Interviewer: The target is the bacterial peptide methionine sulfoxide reductase MsrB: MRKKIEKPDAEWREQLTPEQYEVTREKGTERPFSGDYQVTDVHGIYHCVCCNAPLFENEHKFDAGCGWPSFDRPLSSESVEEHFDTSHGMRRVEVTCGRCNAHLGHVFPDGPPTTGNRFCINSVALNFHEGE

The starting binder is an antibody Fv, numbered sequentially along each chain: VH: DVQLQESGPSLVKPSQTLSLTCSVTGDSITRRYWSWIRKFPGNRLEYMGFVKVKGTTKYNPSLKSRISITRDTSKNQYYLDLNSVTTEDTATYYCANLFRDYWGQGTLVTVSA VL: DIVLTQSPATLSVTPGNSVSLSCRASQSVEFNLHWYQQKSHESPRLLIKYADILESGIPSRFSGSGSGTDFTLSINSVETEDFGMYFCQQNVQGPRTFGGGTKLEIK

Where do they meet?

Designer: VH faces the target's H43 to I45 stretch, its helical glutamates E57 and E59, and its acidic end, E130 to E132. VL covers the target's N52 to P54, L75 and S76, and reaches its R2 and R99. All structures and binding effects here are computed rather than measured, and may be mistaken.

Interviewer: Does VH R32H+R100K favour or disfavour binding?

Designer: Neither, by prediction, so the start remains the running best. VH R32 rests against target H43, which histidine only grazes. VH R100 forms salt bridges with target E57 and E59, while lysine keeps just E59. Elsewhere, VH K52 gains a bridge to target E130 and VL R96 loses its bridge to E132, so gains and losses may balance.

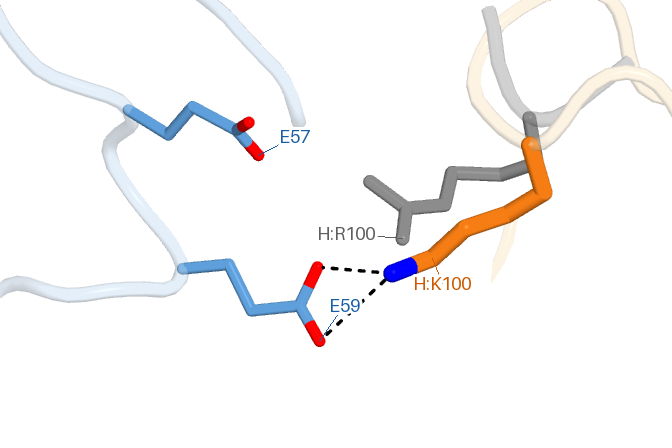
VH R100K beside target E57 and E59, with the old side chain gray, the new one orange and target residues blue. In every panel, a dashed line is a polar contact in that particular model; a bond that most other predictions lack is treated as absent in the text.

Interviewer: Does the VH Y33R+R100H variant gain or lose affinity?

Designer: It loses a great deal of predicted affinity and is dropped. VH Y33 lies along target E130 to E132 and hydrogen-bonds to E130; arginine stays there, adding a salt bridge to E130. VH H100, shorter than arginine and mostly uncharged, forfeits the bridges to target E57 and E59. That is a plausible cause, although neither substitution is isolated.

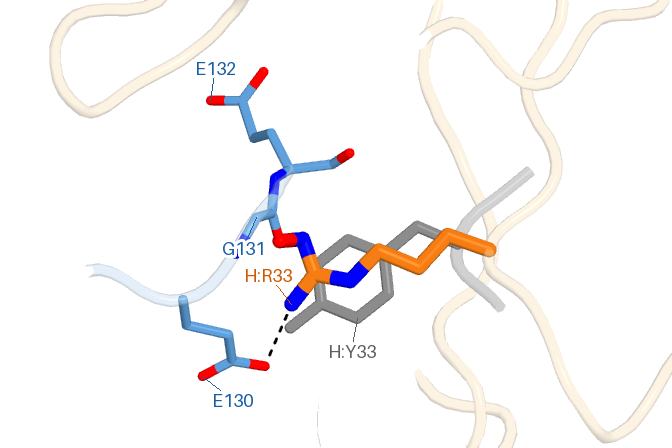
VH Y33R with target E130, G131 and E132.

Interviewer: After VH K52R+F99R with VL G94L, does the binder attach better?

Designer: Yes, it is predicted to, and this becomes the running best. VH F99 only packs against the target. Arginine still lies against target G44 and I45, but also bridges to E57 and hydrogen-bonds to N58 and the backbones of G44 and E132. VH R52 pairs with target E130, where lysine has no lasting contact. VL position 94 has none before or after. Arginine seems suited to this acidic surface, but the gain belongs to the combination.

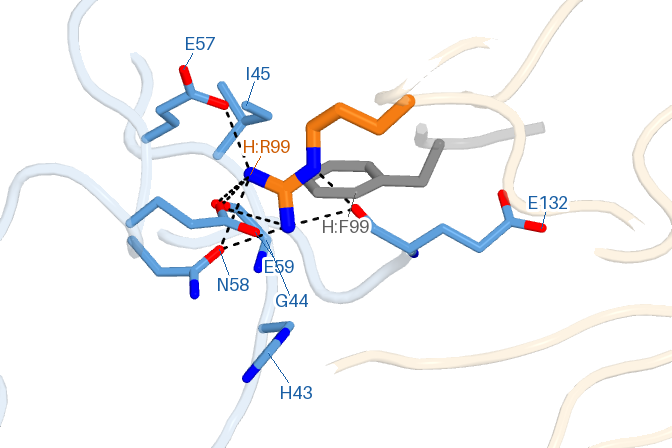
VH F99R among target G44, I45, E57, N58 and E132.

Interviewer: True or false: VL Y50G+D52E+I53R changes binding very little.

Designer: False; predicted binding deteriorates sharply, and the running best stands. In it, VL Y50 covers target I45, P54 and L75, VL I53 touches L75 and S76, and VL D52 pairs with target R2 and R99. The variant cannot be placed reliably, so its contacts are unknown. Removing a ring and adding charge beside a hydrophobic patch may both be costly.

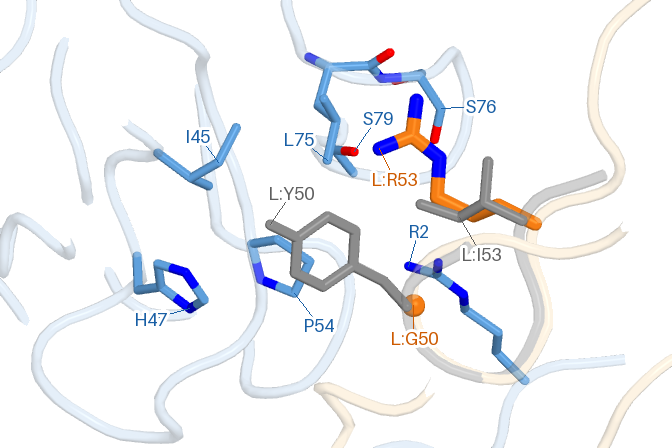
VL I53R and Y50G, overlaid on the earlier pose, near target I45, P54, L75 and S76.

Interviewer: Verdict on VH Y33R+K54V+R100I?

Designer: Strongly detrimental in the prediction, so it is discarded. Arginine at VH 33 gives up the tyrosine's packing against target H43, E130 and E132. Valine removes VH K54's salt bridge to target D41, and isoleucine removes VH R100's bridges to E57 and E59. The binder also shifts position, perhaps because those charge pairs help hold it in place.

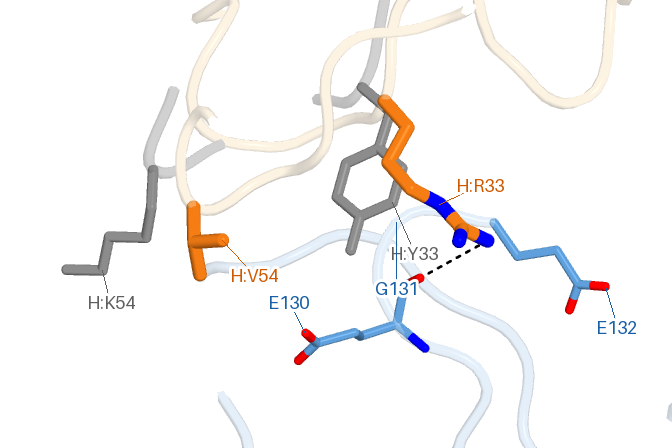
VH Y33R and K54V with target E130 to E132, the old binder overlaid on the new pose.

Interviewer: Up, down or flat for VH V53T+T56S?

Designer: Flat, as modelled, and neither is kept. VH V53 touches target D41 and H43, and the similarly shaped threonine retains H43. Neither residue at VH 56 steadily engages the target.

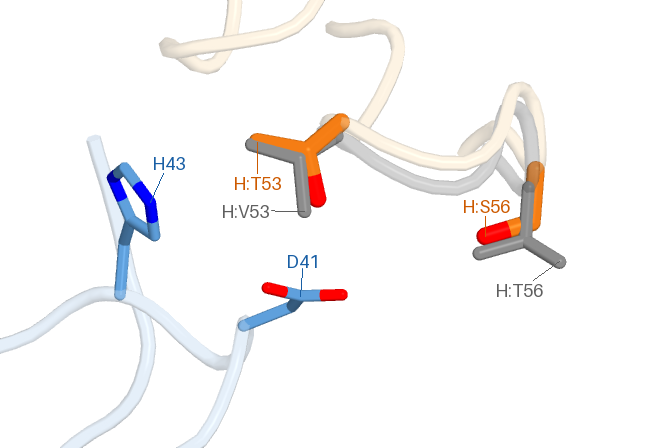
VH V53T and T56S with target D41 and H43.

Interviewer: Is binding favoured or disfavoured by VH R100H with VL N32Y+Y50F?

Designer: It is predicted to be heavily disfavoured, so the running best holds. VL Y32 packs and hydrogen-bonds with target H47 and H129, which asparagine only brushes, and VL F50 preserves the tyrosine's packing. But VH H100 trades the bridges to target E57 and E59 for a hydrogen bond to E59. Every variant lacking positive charge at VH 100 fares much worse, while the lysine variant holds level. That suggests the charge matters, though other substitutions always accompany its loss.

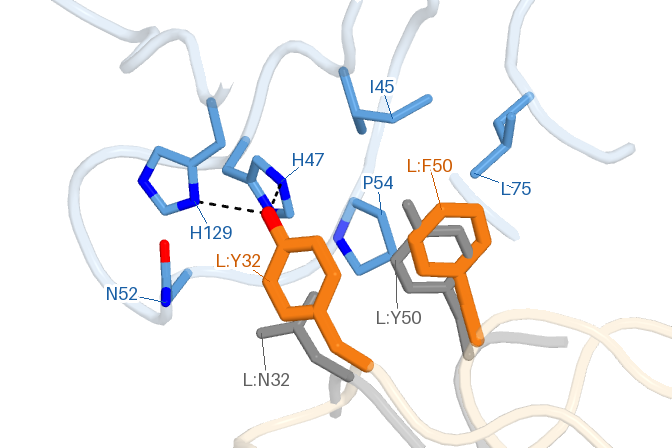
VL Y50F and N32Y with target I45, H47, P54, L75 and H129.

Interviewer: Is affinity gained or lost with VL N91S+V92K?

Designer: Predicted affinity is gained, making this the running best. Neither position, in the third VL binding loop, has a steady target contact before or after. VL F31 regains its packing against target P54, but the contacts offer no direct explanation.

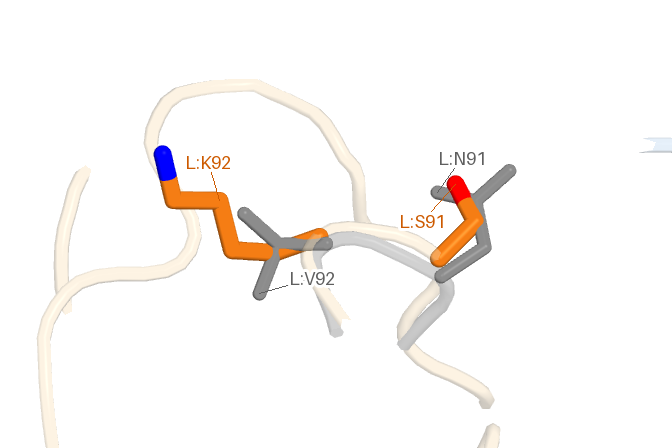
VL N91S and V92K, with no target residue near enough to draw.

Interviewer: Does the binder attach better after VL P95I?

Designer: Yes, it is expected to, and the substitution is carried forward. Neither proline nor isoleucine holds onto the target. However, neighbouring VL L94 now settles against target E130, while VH R52 loses its packing there and VL R96 loses a hydrogen bond to that residue's backbone. Removing proline's backbone constraint may let the loop rearrange.

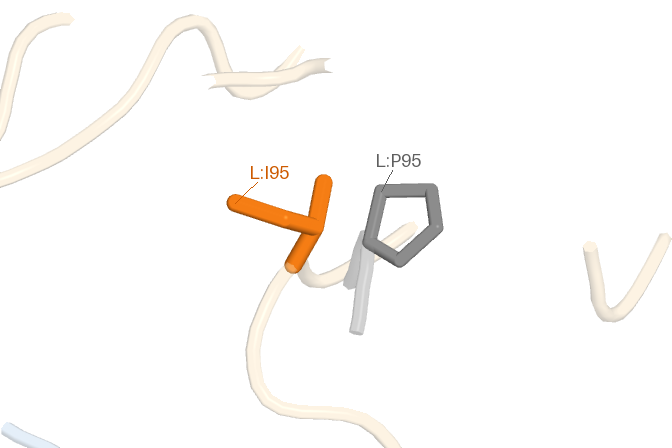
VL P95I, with no target residue within drawing range.

Interviewer: True or false: VH L98N makes little difference to binding.

Designer: False; computed binding deteriorates, and leucine stays. VH L98 packs against target E132 and hydrogen-bonds to it through its own backbone, whereas asparagine hardly reaches it. VH S35 also loses its bond to E132, although others form. The nonpolar side chain probably helps seat the target's end.

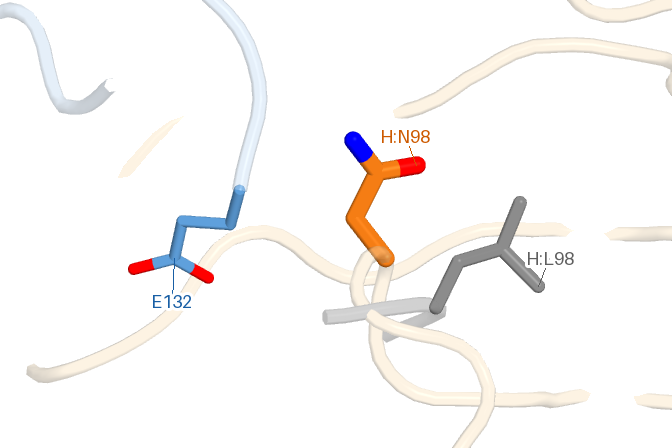
VH L98N beside target E132.

Interviewer: What is the verdict on VL E30N?

Designer: Neutral by prediction, and it is not adopted. Asparagine still leans on target N52 but lacks the glutamate's hydrogen bond to it, suggesting that bond contributes little.

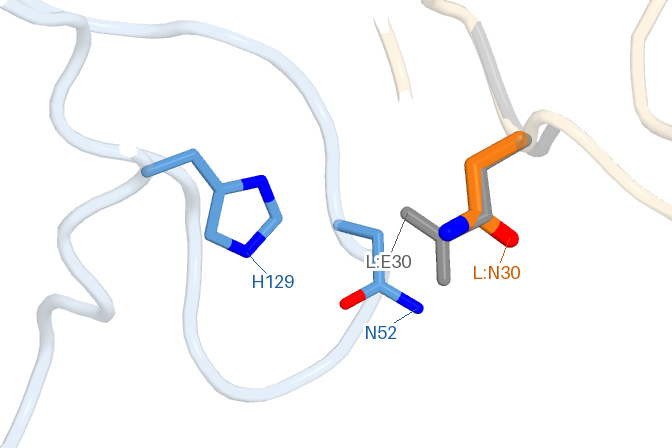
VL E30N with target N52 and H129.

Interviewer: Does VL F31L+R96D send binding up, down or leave it flat?

Designer: Down, as predicted, so the running best is unchanged. VL F31 spans target N52, A53, P54 and R99; the smaller leucine reaches only A53 and R99. VL R96 skims target E130 to E132, while aspartate makes no stable contact, and VH S35 and Y47 lose their hydrogen bonds to E132. Reduced packing, repulsion from the acidic end, or both could be responsible.

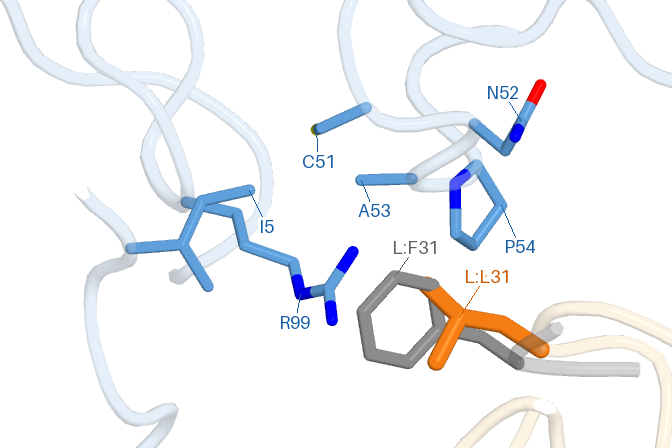
VL F31L with target N52, A53, P54 and R99.

Interviewer: Does VH Y33Q favour binding or disfavour it?

Designer: It disfavours modelled binding, so tyrosine stays. VH Y33 lies against target H43 and E130 to E132, hydrogen-bonding to E130 and the H43 backbone. Glutamine keeps only the packing against E132. As a lone substitution, this is good evidence for tyrosine, whose broad ring apparently ties the two target segments together.

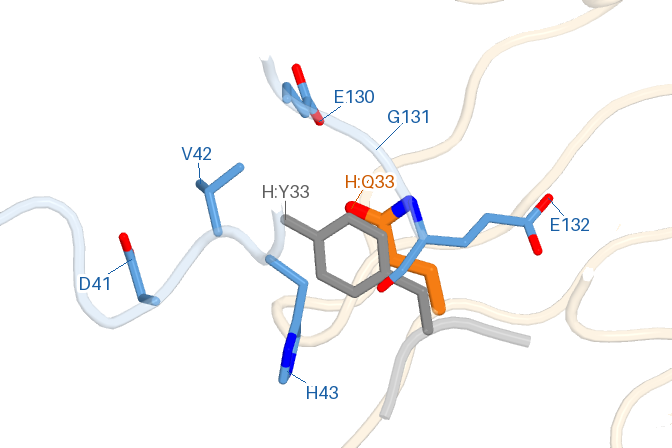
VH Y33Q with target H43 and E130 to E132.

Interviewer: Does VL R96L gain or lose affinity?

Designer: Neither; predicted affinity is about the same, and arginine is retained. It only skirts target E130 to E132, and leucine just brushes E132. Positive charge therefore seems dispensable here, so the F31L+R96D result more likely reflects the lost ring or the added negative charge.

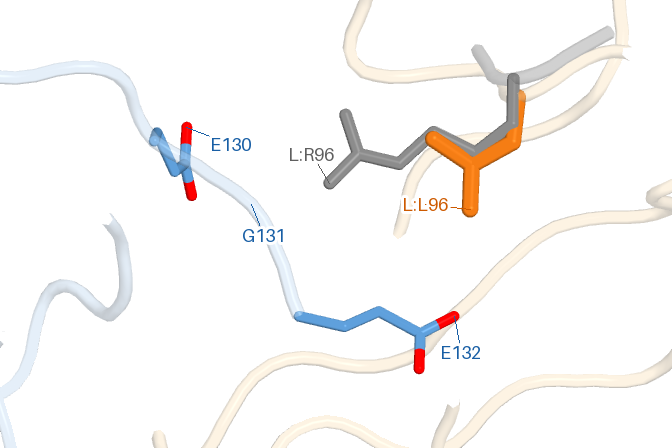
VL R96L near target E130, G131 and E132.

Interviewer: Which design is best overall?

Designer: The one carrying VH K52R+F99R and VL N91S+V92K+G94L+P95I, predicted to bind far better than the start: VH: DVQLQESGPSLVKPSQTLSLTCSVTGDSITRRYWSWIRKFPGNRLEYMGFVRVKGTTKYNPSLKSRISITRDTSKNQYYLDLNSVTTEDTATYYCANLRRDYWGQGTLVTVSA VL: DIVLTQSPATLSVTPGNSVSLSCRASQSVEFNLHWYQQKSHESPRLLIKYADILESGIPSRFSGSGSGTDFTLSINSVETEDFGMYFCQQSKQLIRTFGGGTKLEIK

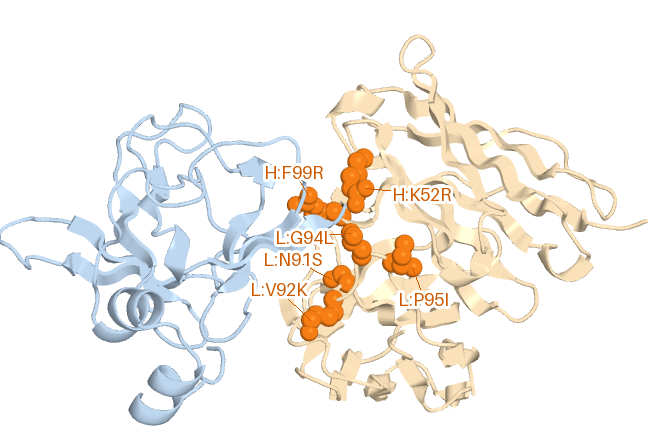
The whole final complex, target pale blue and binder pale orange, with side chains that differ from the start as orange spheres.

Interviewer: What does this target want from a binder?

Designer: The predictions favour positive side chains facing its glutamates: VH R99 at target E57, VH R100 at E57 and E59, and VH R52 at E130. They also favour packing around the target's end, with tyrosine at VH 33 and leucine at VH 98.

On VL, they favour keeping aromatic F31 and Y50 and hydrophobic I53 over the target's N52 to P54 and L75, with VL D52 facing target R2 and R99, although that evidence comes from combined substitutions. Residues away from direct contact count too: VL S91 with K92, and isoleucine in place of proline at VL 95, are preferred.

VL 30 and VH 53 tolerate the modest changes tried, and VL 96 accepts leucine. The predictions argue against removing the charge at VH 100, putting polar amides at VH 33 or 98, and stripping the VL aromatic rings.